# Side-chain swaps in a minibinder against a bS18 acetyltransferase

The target was [ribosomal protein bS18]-alanine N-acetyltransferase from Gammaproteobacteria.

Target sequence: MSASASSARLSFEPMLLDHVALVGTMERRNYEFSWSDAIFRDCLKSGYVCELVRLDNDIIGYAVLQTGAEEAHILNLCIDAPWQRQGFARLLLEHLIKVAMARRVRTVFLEVRPSNPRAVALYQQSGFNEIGIRKNYYEARNGREDAMVMARSLFGGA

Starting minibinder: DDDRDDRDDDRYARDLIERLERNLRMLEHRLENADDDDHPMSDDDIDELREERKRLRVALKEVRRGDHDDVRDDFFFFNRHFFYVLFRR

The two are predicted to dock like this:
């Protein structure tokens, strides 16, 4: 049984205040313009959905999701650089959709940099469609970059 | 939307109140800690957050009075300013 000796198990669990230092360090190495630790702490204290991604015993990513009134917004979704391009971001996204469905969400929204075609493709392949643009939303080296706003309809709440 | 009953509409209003309360808490936490952050907010960002706080307080008052239709239309799709100010990178 070769799979049992080398098998990796992906799991999702609540982020706690004690994880913020590690998450913040991961955030800074994956984003040029990163959230501060204070933003993560405030999300937790305010009651946003904040989750960790584990592969076996390693924390490899995280996400922050806001839900309510039949809507959800993916505010942050990150898989750490060594684990990228292995399908883990798609699995994390699918998990967030399940969380949203359990909360009676009908539509999930997010923003993404148009200059990040890999992320755009991920969201398109996961059923998100472009619905608009937020002018000058993102910080960039030479000013600001527009955000592409994307949405996915969740029908039936099942 | 016409197939929603009164119980679903009441649930929607409660969910909206809870969401507005969470967003207001987040906004207040950010304003309280504006100087403690490793990346302190600019005066313009603080002013934008104060204006959004004012809008959220009005929206919350309206929904609590049962006037959630206007808040629904303004808040969720077209009123994304909250996320722009707080979570822009």
């Amino acid at each position: 049984m070769s799979a049992s000796a080398s098998s990796a198990r992906l799991s999702f669990e609540p982020m706690l205040l004690d994880h913020v230092a590690l998450v913040g360090t991961m955030e800074r190495r994956n984003y040029e313009f990163s959230w501060s630790d204070a933003i993560f702490r405030d999300c937790l204290k305010s009651g946003y959905v904040c989750e960790l991604v584990r592969l076996d015993n390693d924390i490899i990513g995280y996400a922050v999701l806001q839900t309510g009134a039949e809507e959800a917004h993916i505010l942050n979704l990150c898989i750490d650089a060594p684990w990228q391009r292995q399908g883990f971001a798609r699995l994390l996204l699918e998990h967030l959709i399940k969380v949203a469905m359990a909360r009676r969400v009908r539509t999930v929204f997010l923003e993404v940099r148009p200059s990040n075609p890999r992320a755009v493709a991920l969201y398109q392949q996961s059923g998100f469609n472009e619905i608009g643009i937020r002018k000058n939303y993102y910080e960039a080296r030479n000013g600001r970059e527009d955000a592409m706003v994307m949405a996915r309809s969740l029908f039936g709440g099942a | 939307d016409d197939d929603r009953d009164d119980r679903d509409d009441d649930r929607y209003a409660r969910d909206l109140i809870e969401r507005l309360e969470r967003n207001l808490r987040m906004l207040e936490h950010r304003l309280e800690n504006a100087d403690d952050d490793d990346h302190p907010m600019s005066d313009d960002d603080i002013d934008e957050l104060r204006e959004e706080r004012k809008r959220l307080r009005v929206a919350l008052k309206e929904v609590r009075r049962g006037d959630h239709d206007d808040v629904r239309d303004d808040f969720f799709f077209f009123n994304r300013h909250f996320f722009y100010v707080l979570f822009r990178r």

All structures and binding outcomes described here were predicted, not measured.

## L16Y and F77I

The first candidate combined L16Y and F77I. In the starting binder, the initial parent, Leu16 of helix 1 rested against target Ala69, while Phe77 of helix 4 had no lasting target contact. Adopting both swaps was predicted to weaken the hold on the target, so they were dropped. Tyr16 still met Ala69, and binder Phe75 displaced Phe76 as a partner of target Glu71. The contacts did not single out either swap.

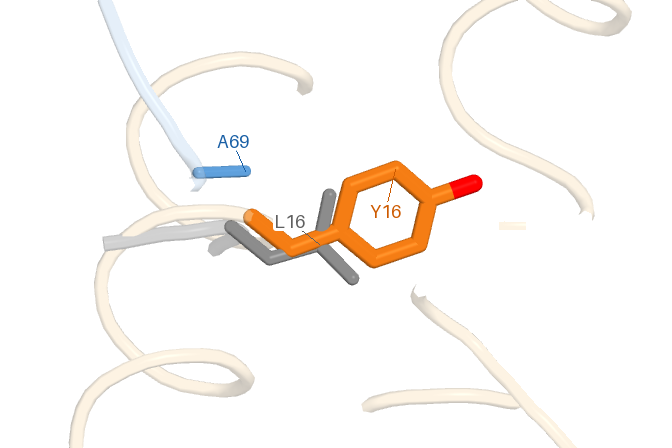
L16Y beside target Ala69, with the old side chain gray, the new one orange and the target blue. In every panel, a dashed line is a polar contact in that particular model; a bond that most other predictions lack is treated as absent in the text.

## H29L and F77M

Binder His29, in helix 1, lay against target Asp42, and its swap to leucine was paired with F77M. This candidate performed better than the parent in the predictions and replaced it. Leu29 reached target Lys45 as well as Asp42, while Met77 formed no lasting target contact. Leucine may have suited the aliphatic stem of the lysine, although neither swap was tested alone.

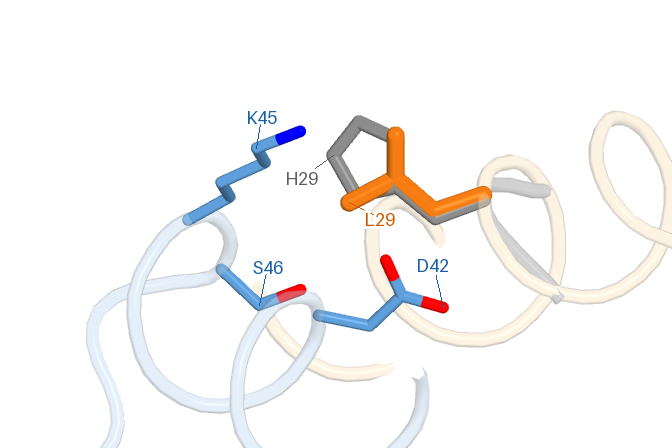
H29L with target Asp42, Lys45 and Ser46.

## R89E

R89E reversed the charge of the binder's last side chain. Arg89 had formed a salt bridge with target Glu27, lain against Tyr31, Phe33 and Trp35, and hydrogen-bonded to Asn76 and, backbone to backbone, Glu139. The computed verdict was unfavorable, and arginine stayed. Glu89 found no stable partner, probably because a carboxylate repels Glu27 and suits aromatic faces less well than a cation does.

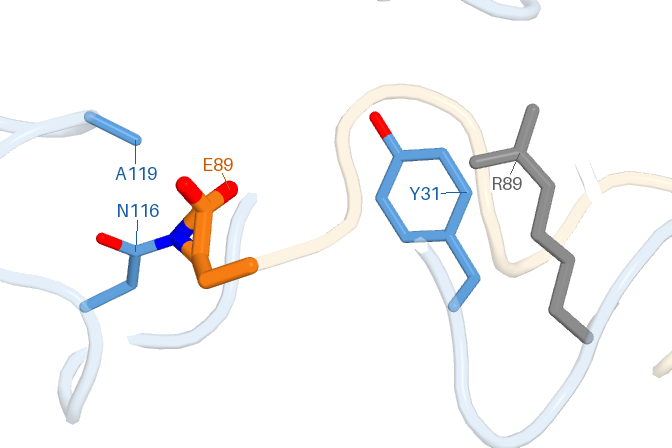
R89E, with the old binder overlaid on the new pose, and target Tyr31, Asn116 and Ala119.

## R25F and R80F

Phenylalanine replaced binder Arg25, which touched target Ser46 from helix 1, and binder Arg80, which sat in helix 4 near the like charge of target Arg134. The candidate was expected to bind far less tightly than the parent and was discarded. Phe25 met target Lys45 and Ser46, but Phe80 only grazed Arg134, and backbone hydrogen bonds to target Ser46 and Tyr137 disappeared. The rings may have unsettled both helices, though their effects could not be separated.

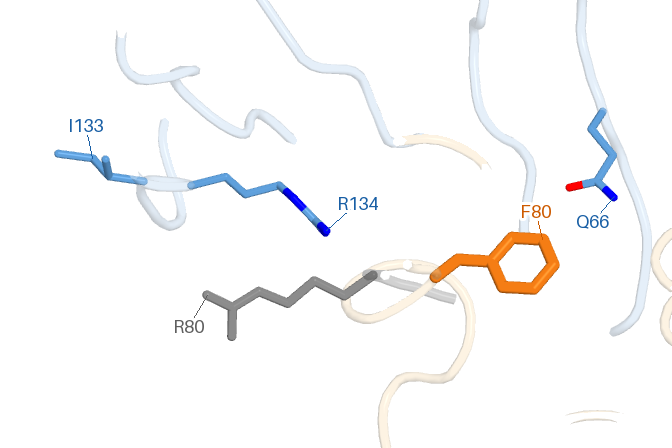
R80F with target Gln66, Ile133 and Arg134.

## R72T and R80E

R72T altered a helix 3 residue that skimmed target Glu70, while R80E reversed the charge beside target Arg134. The candidate was modelled as about as effective a binder as the parent, which was retained. Thr72 made no lasting contact, and Glu80 hydrogen-bonded to target Gln66 and touched His73. Binder Arg89 left target Trp35, perhaps offsetting any benefit.

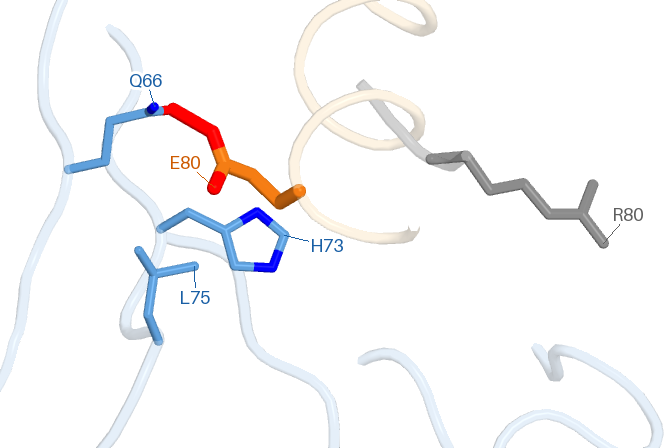
R80E, with the old binder overlaid on the new pose, and target Gln66, His73 and Leu75.

## F82L

F82L shrank a helix 4 side chain that only brushed target Tyr48 and Gln66. With this swap, the target was predicted to be held about equally tightly, and the parent stood. Leu82 had no persistent target contact, suggesting that the ring had contributed little.

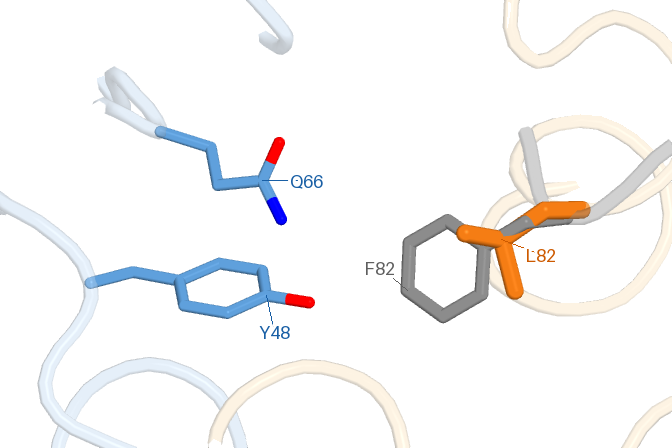
F82L with target Tyr48 and Gln66.

## F87Y

F87Y added a hydroxyl to a helix 4 ring nestled among target Trp35, Ile39, Cys43, Tyr48 and Leu75. Its computed performance was on par with the parent, and it was not kept. Tyr87 stayed against Trp35 and Leu75 and hydrogen-bonded to Tyr48, but lost Ile39 and Cys43. The polar bond may have compensated for the reduced hydrophobic contact.

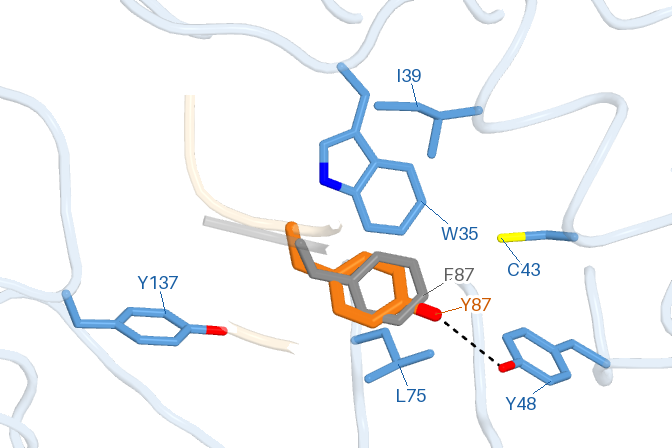
F87Y with target Trp35, Ile39, Cys43, Tyr48, Leu75 and Tyr137.

## N23R

Binder Asn23, swapped here for arginine, hydrogen-bonded from helix 1 to target Tyr48 and Gln66. The predicted effect was strongly unfavorable, so asparagine remained. Arg23 kept only the Gln66 bond, binder Arg25 and Met26 lost their packing against target Ser46, and binder Arg89 lost its bond to target Glu139. The long side chain probably did not fit the space and shifted the binder.

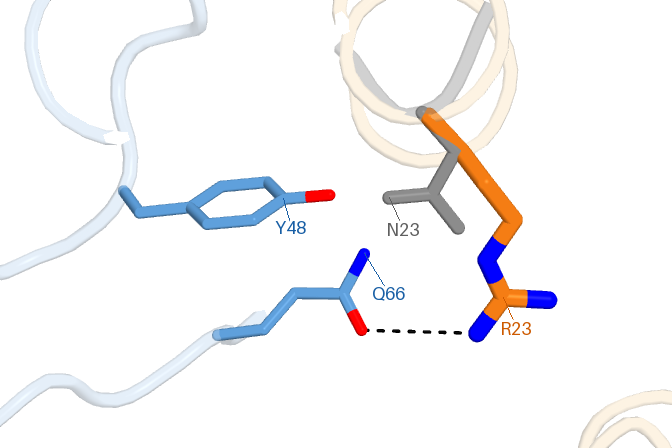
N23R with target Tyr48 and Gln66.

## F75S

F75S removed a helix 4 ring that leaned on target Glu71. The prediction suggested that this candidate might well bind as tightly as the parent, which stayed in place. Ser75 had no steady partner, and binder Arg89 left target Phe33, so neither lost contact appeared essential.

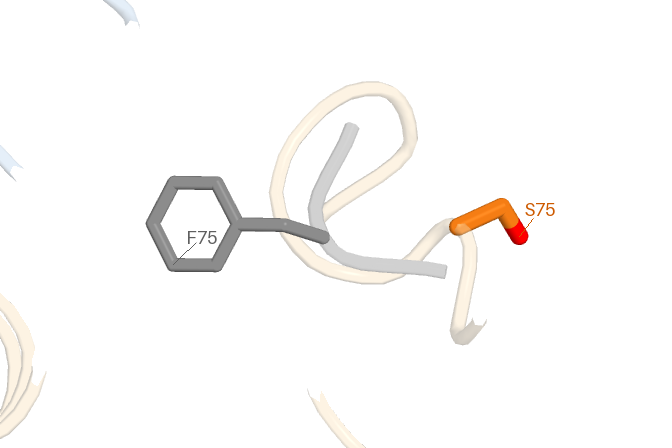
F75S, with the old binder overlaid on the new pose and no target residue near enough to draw.

## F75Y and F83Q

F75Y and F83Q both lay in helix 4. Phe75 had touched target Glu71, while Phe83 had met target His73 and Leu75 and made a backbone hydrogen bond to Tyr137. The candidate was predicted to be a comparably effective binder and was not adopted. Tyr75 preserved the Glu71 contact, and Gln83 stayed against His73 and Leu75, hydrogen-bonding to the histidine. Position 83 apparently did not require a ring.

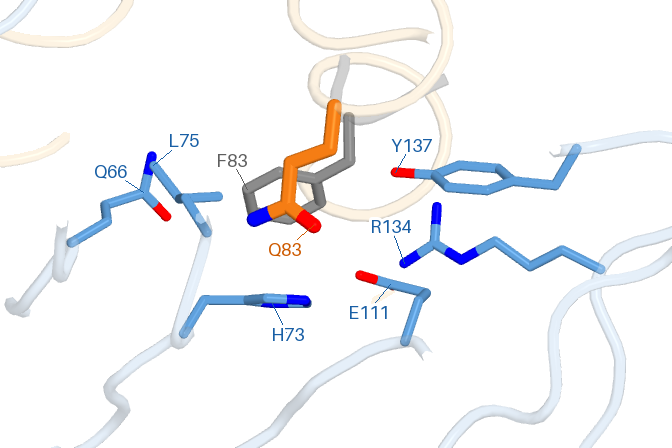
F83Q with target Gln66, His73, Leu75, Glu111, Arg134 and Tyr137.

## L86Y

L86Y enlarged a helix 4 residue that just reached target Ile39. Had it been adopted, the target would have been held far more weakly, according to the prediction. Tyr86 hydrogen-bonded to target Asp42, and salt bridges formed elsewhere with target Arg41 and Glu111. Binder helix 1, however, lost contacts with target Ser46 and Gly47, including the backbone hydrogen bond from Met26. The ring may have pried that helix from its seat.

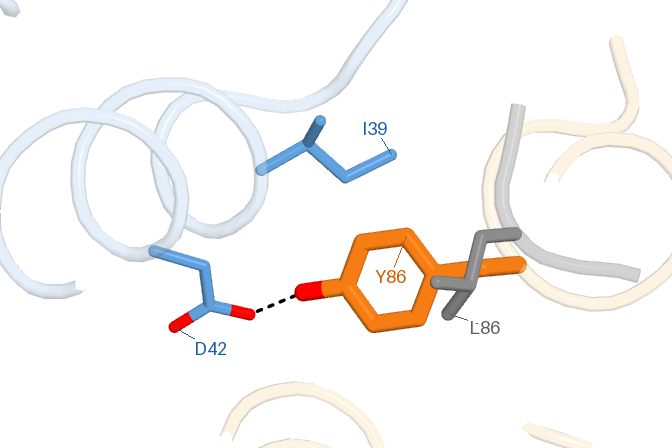
L86Y with target Ile39 and Asp42.

## F83I

F83I replaced the binder ring beside target His73 and Leu75 with a smaller, branched side chain. The candidate outperformed the parent in the predictions and became the new parent. Ile83 lay against target His73, Arg134 and Tyr137. Binder Arg19 exchanged its salt bridge with target Glu71 for a bond to that residue's backbone, and binder Phe76 gained a backbone hydrogen bond to Glu71. Less bulk plausibly let helix 4 settle better, despite some lost helix 1 packing.

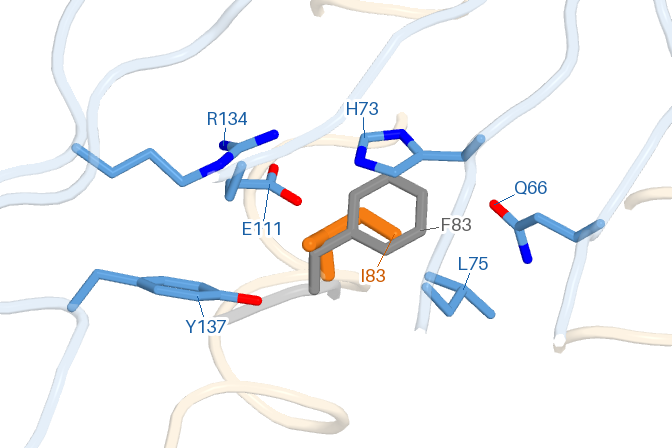
F83I with target Gln66, His73, Leu75, Glu111, Arg134 and Tyr137.

## M26F and I83V

M26F changed a helix 1 residue that touched target Asp42, Cys43 and Tyr48 and made a backbone hydrogen bond to Ser46. I83V trimmed the side chain against target His73, Arg134 and Tyr137. Together they had no clear predicted effect, and the parent was kept. Phe26 preserved its predecessor's contacts and added packing with Ser46, while Val83 met target His73 and Leu75. Both swaps may have been tolerated, or their effects may have cancelled.

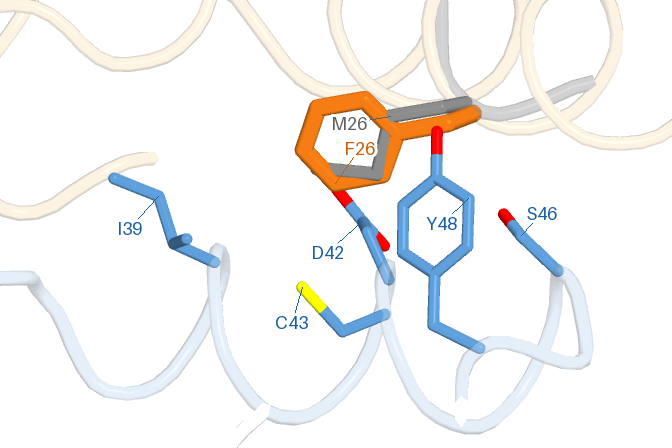
M26F with target Ile39, Asp42, Cys43, Ser46 and Tyr48.

## R19G

R19G removed a helix 1 side chain that ran along target Gln66, Thr67 and Gly68, hydrogen-bonding to Gln66 and the backbones of Gly68 and Glu71. The prediction indicated that this candidate might well bind less tightly than the parent, and it was set aside. Gly19 scarcely reached Thr67 and Gly68, and binder Phe76 lost its bond to Glu71. The missing hydrogen bonds were the likely cause, perhaps compounded by glycine's low helix propensity.

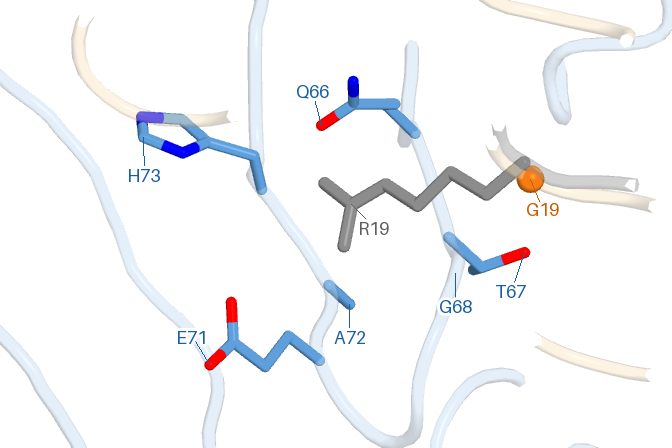
R19G with target Gln66, Thr67, Gly68, Glu71, Ala72 and His73.

## N23D and F76Y

N23D put a charge on the binder residue bridging target Tyr48 and Gln66. F76Y altered a helix 4 residue that lay against target Phe109, Ile131 and Val149 and made a backbone hydrogen bond to Glu71. The candidate was modelled as a weaker binder than the parent and was rejected. Asp23 kept the bridging bonds, whereas Tyr76 touched only Glu71 and Phe109, and binder Asn79 lost its bond to Gln66. Either a hydroxyl on a hydrophobic patch or a partly buried charge could have been responsible.

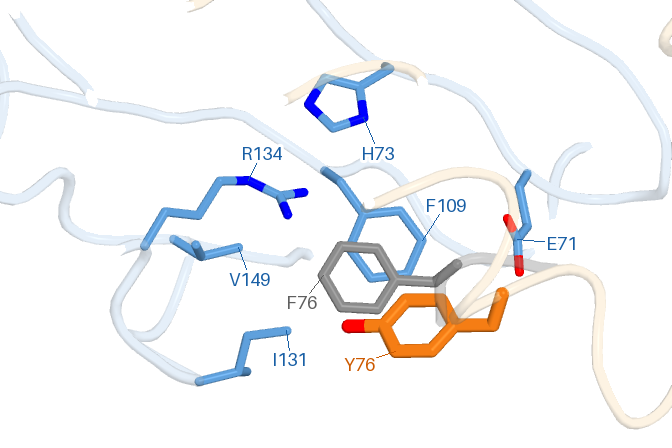
F76Y with target Glu71, His73, Phe109, Ile131, Arg134 and Val149.

## H29L, F77M and F83I together

The best design overall carried H29L, F77M and F83I. It was predicted to be far better than the starting binder, with a confidently modelled interface.

Final sequence: DDDRDDRDDDRYARDLIERLERNLRMLELRLENADDDDHPMSDDDIDELREERKRLRVALKEVRRGDHDDVRDDFFMFNRHFIYVLFRR

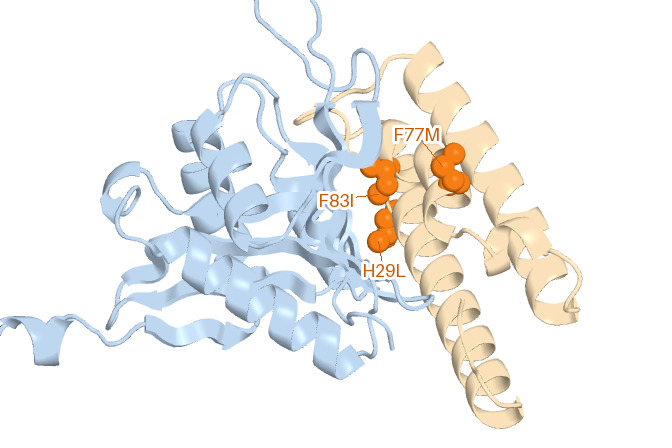
The final complex, with the target pale blue, the binder pale orange and the side chains changed by H29L, F77M and F83I as orange spheres.

The predictions favored an interface carried by binder helices 1 and 4 and the C-terminal tail. In helix 1, they favored arginine at 19, bonding to target Gln66 and the nearby backbone, and a compact, neutral asparagine at 23, bridging target Tyr48 and Gln66. A hydrophobic residue at 26 covered target Cys43 and Tyr48. Leu29 and Met77 were supported only as a pair.

In helix 4, isoleucine was preferred to phenylalanine at 83, beside target His73. Phenylalanine at 76 fitted the hydrophobic patch around target Phe109, and either phenylalanine or tyrosine served at 87, against target Trp35 and Leu75. The rings at 75 and 82 appeared dispensable. In the tail, the predictions favored a positive arginine at 89, paired with target Glu27.

The models argued against glycine at 19, an acid at 89, extra bulk at 23 or 86, and phenylalanines at 25 and 80 together. Each of the largest predicted losses disturbed the seating of helix 1 around target Ser46, and new contacts elsewhere did not rescue those candidates.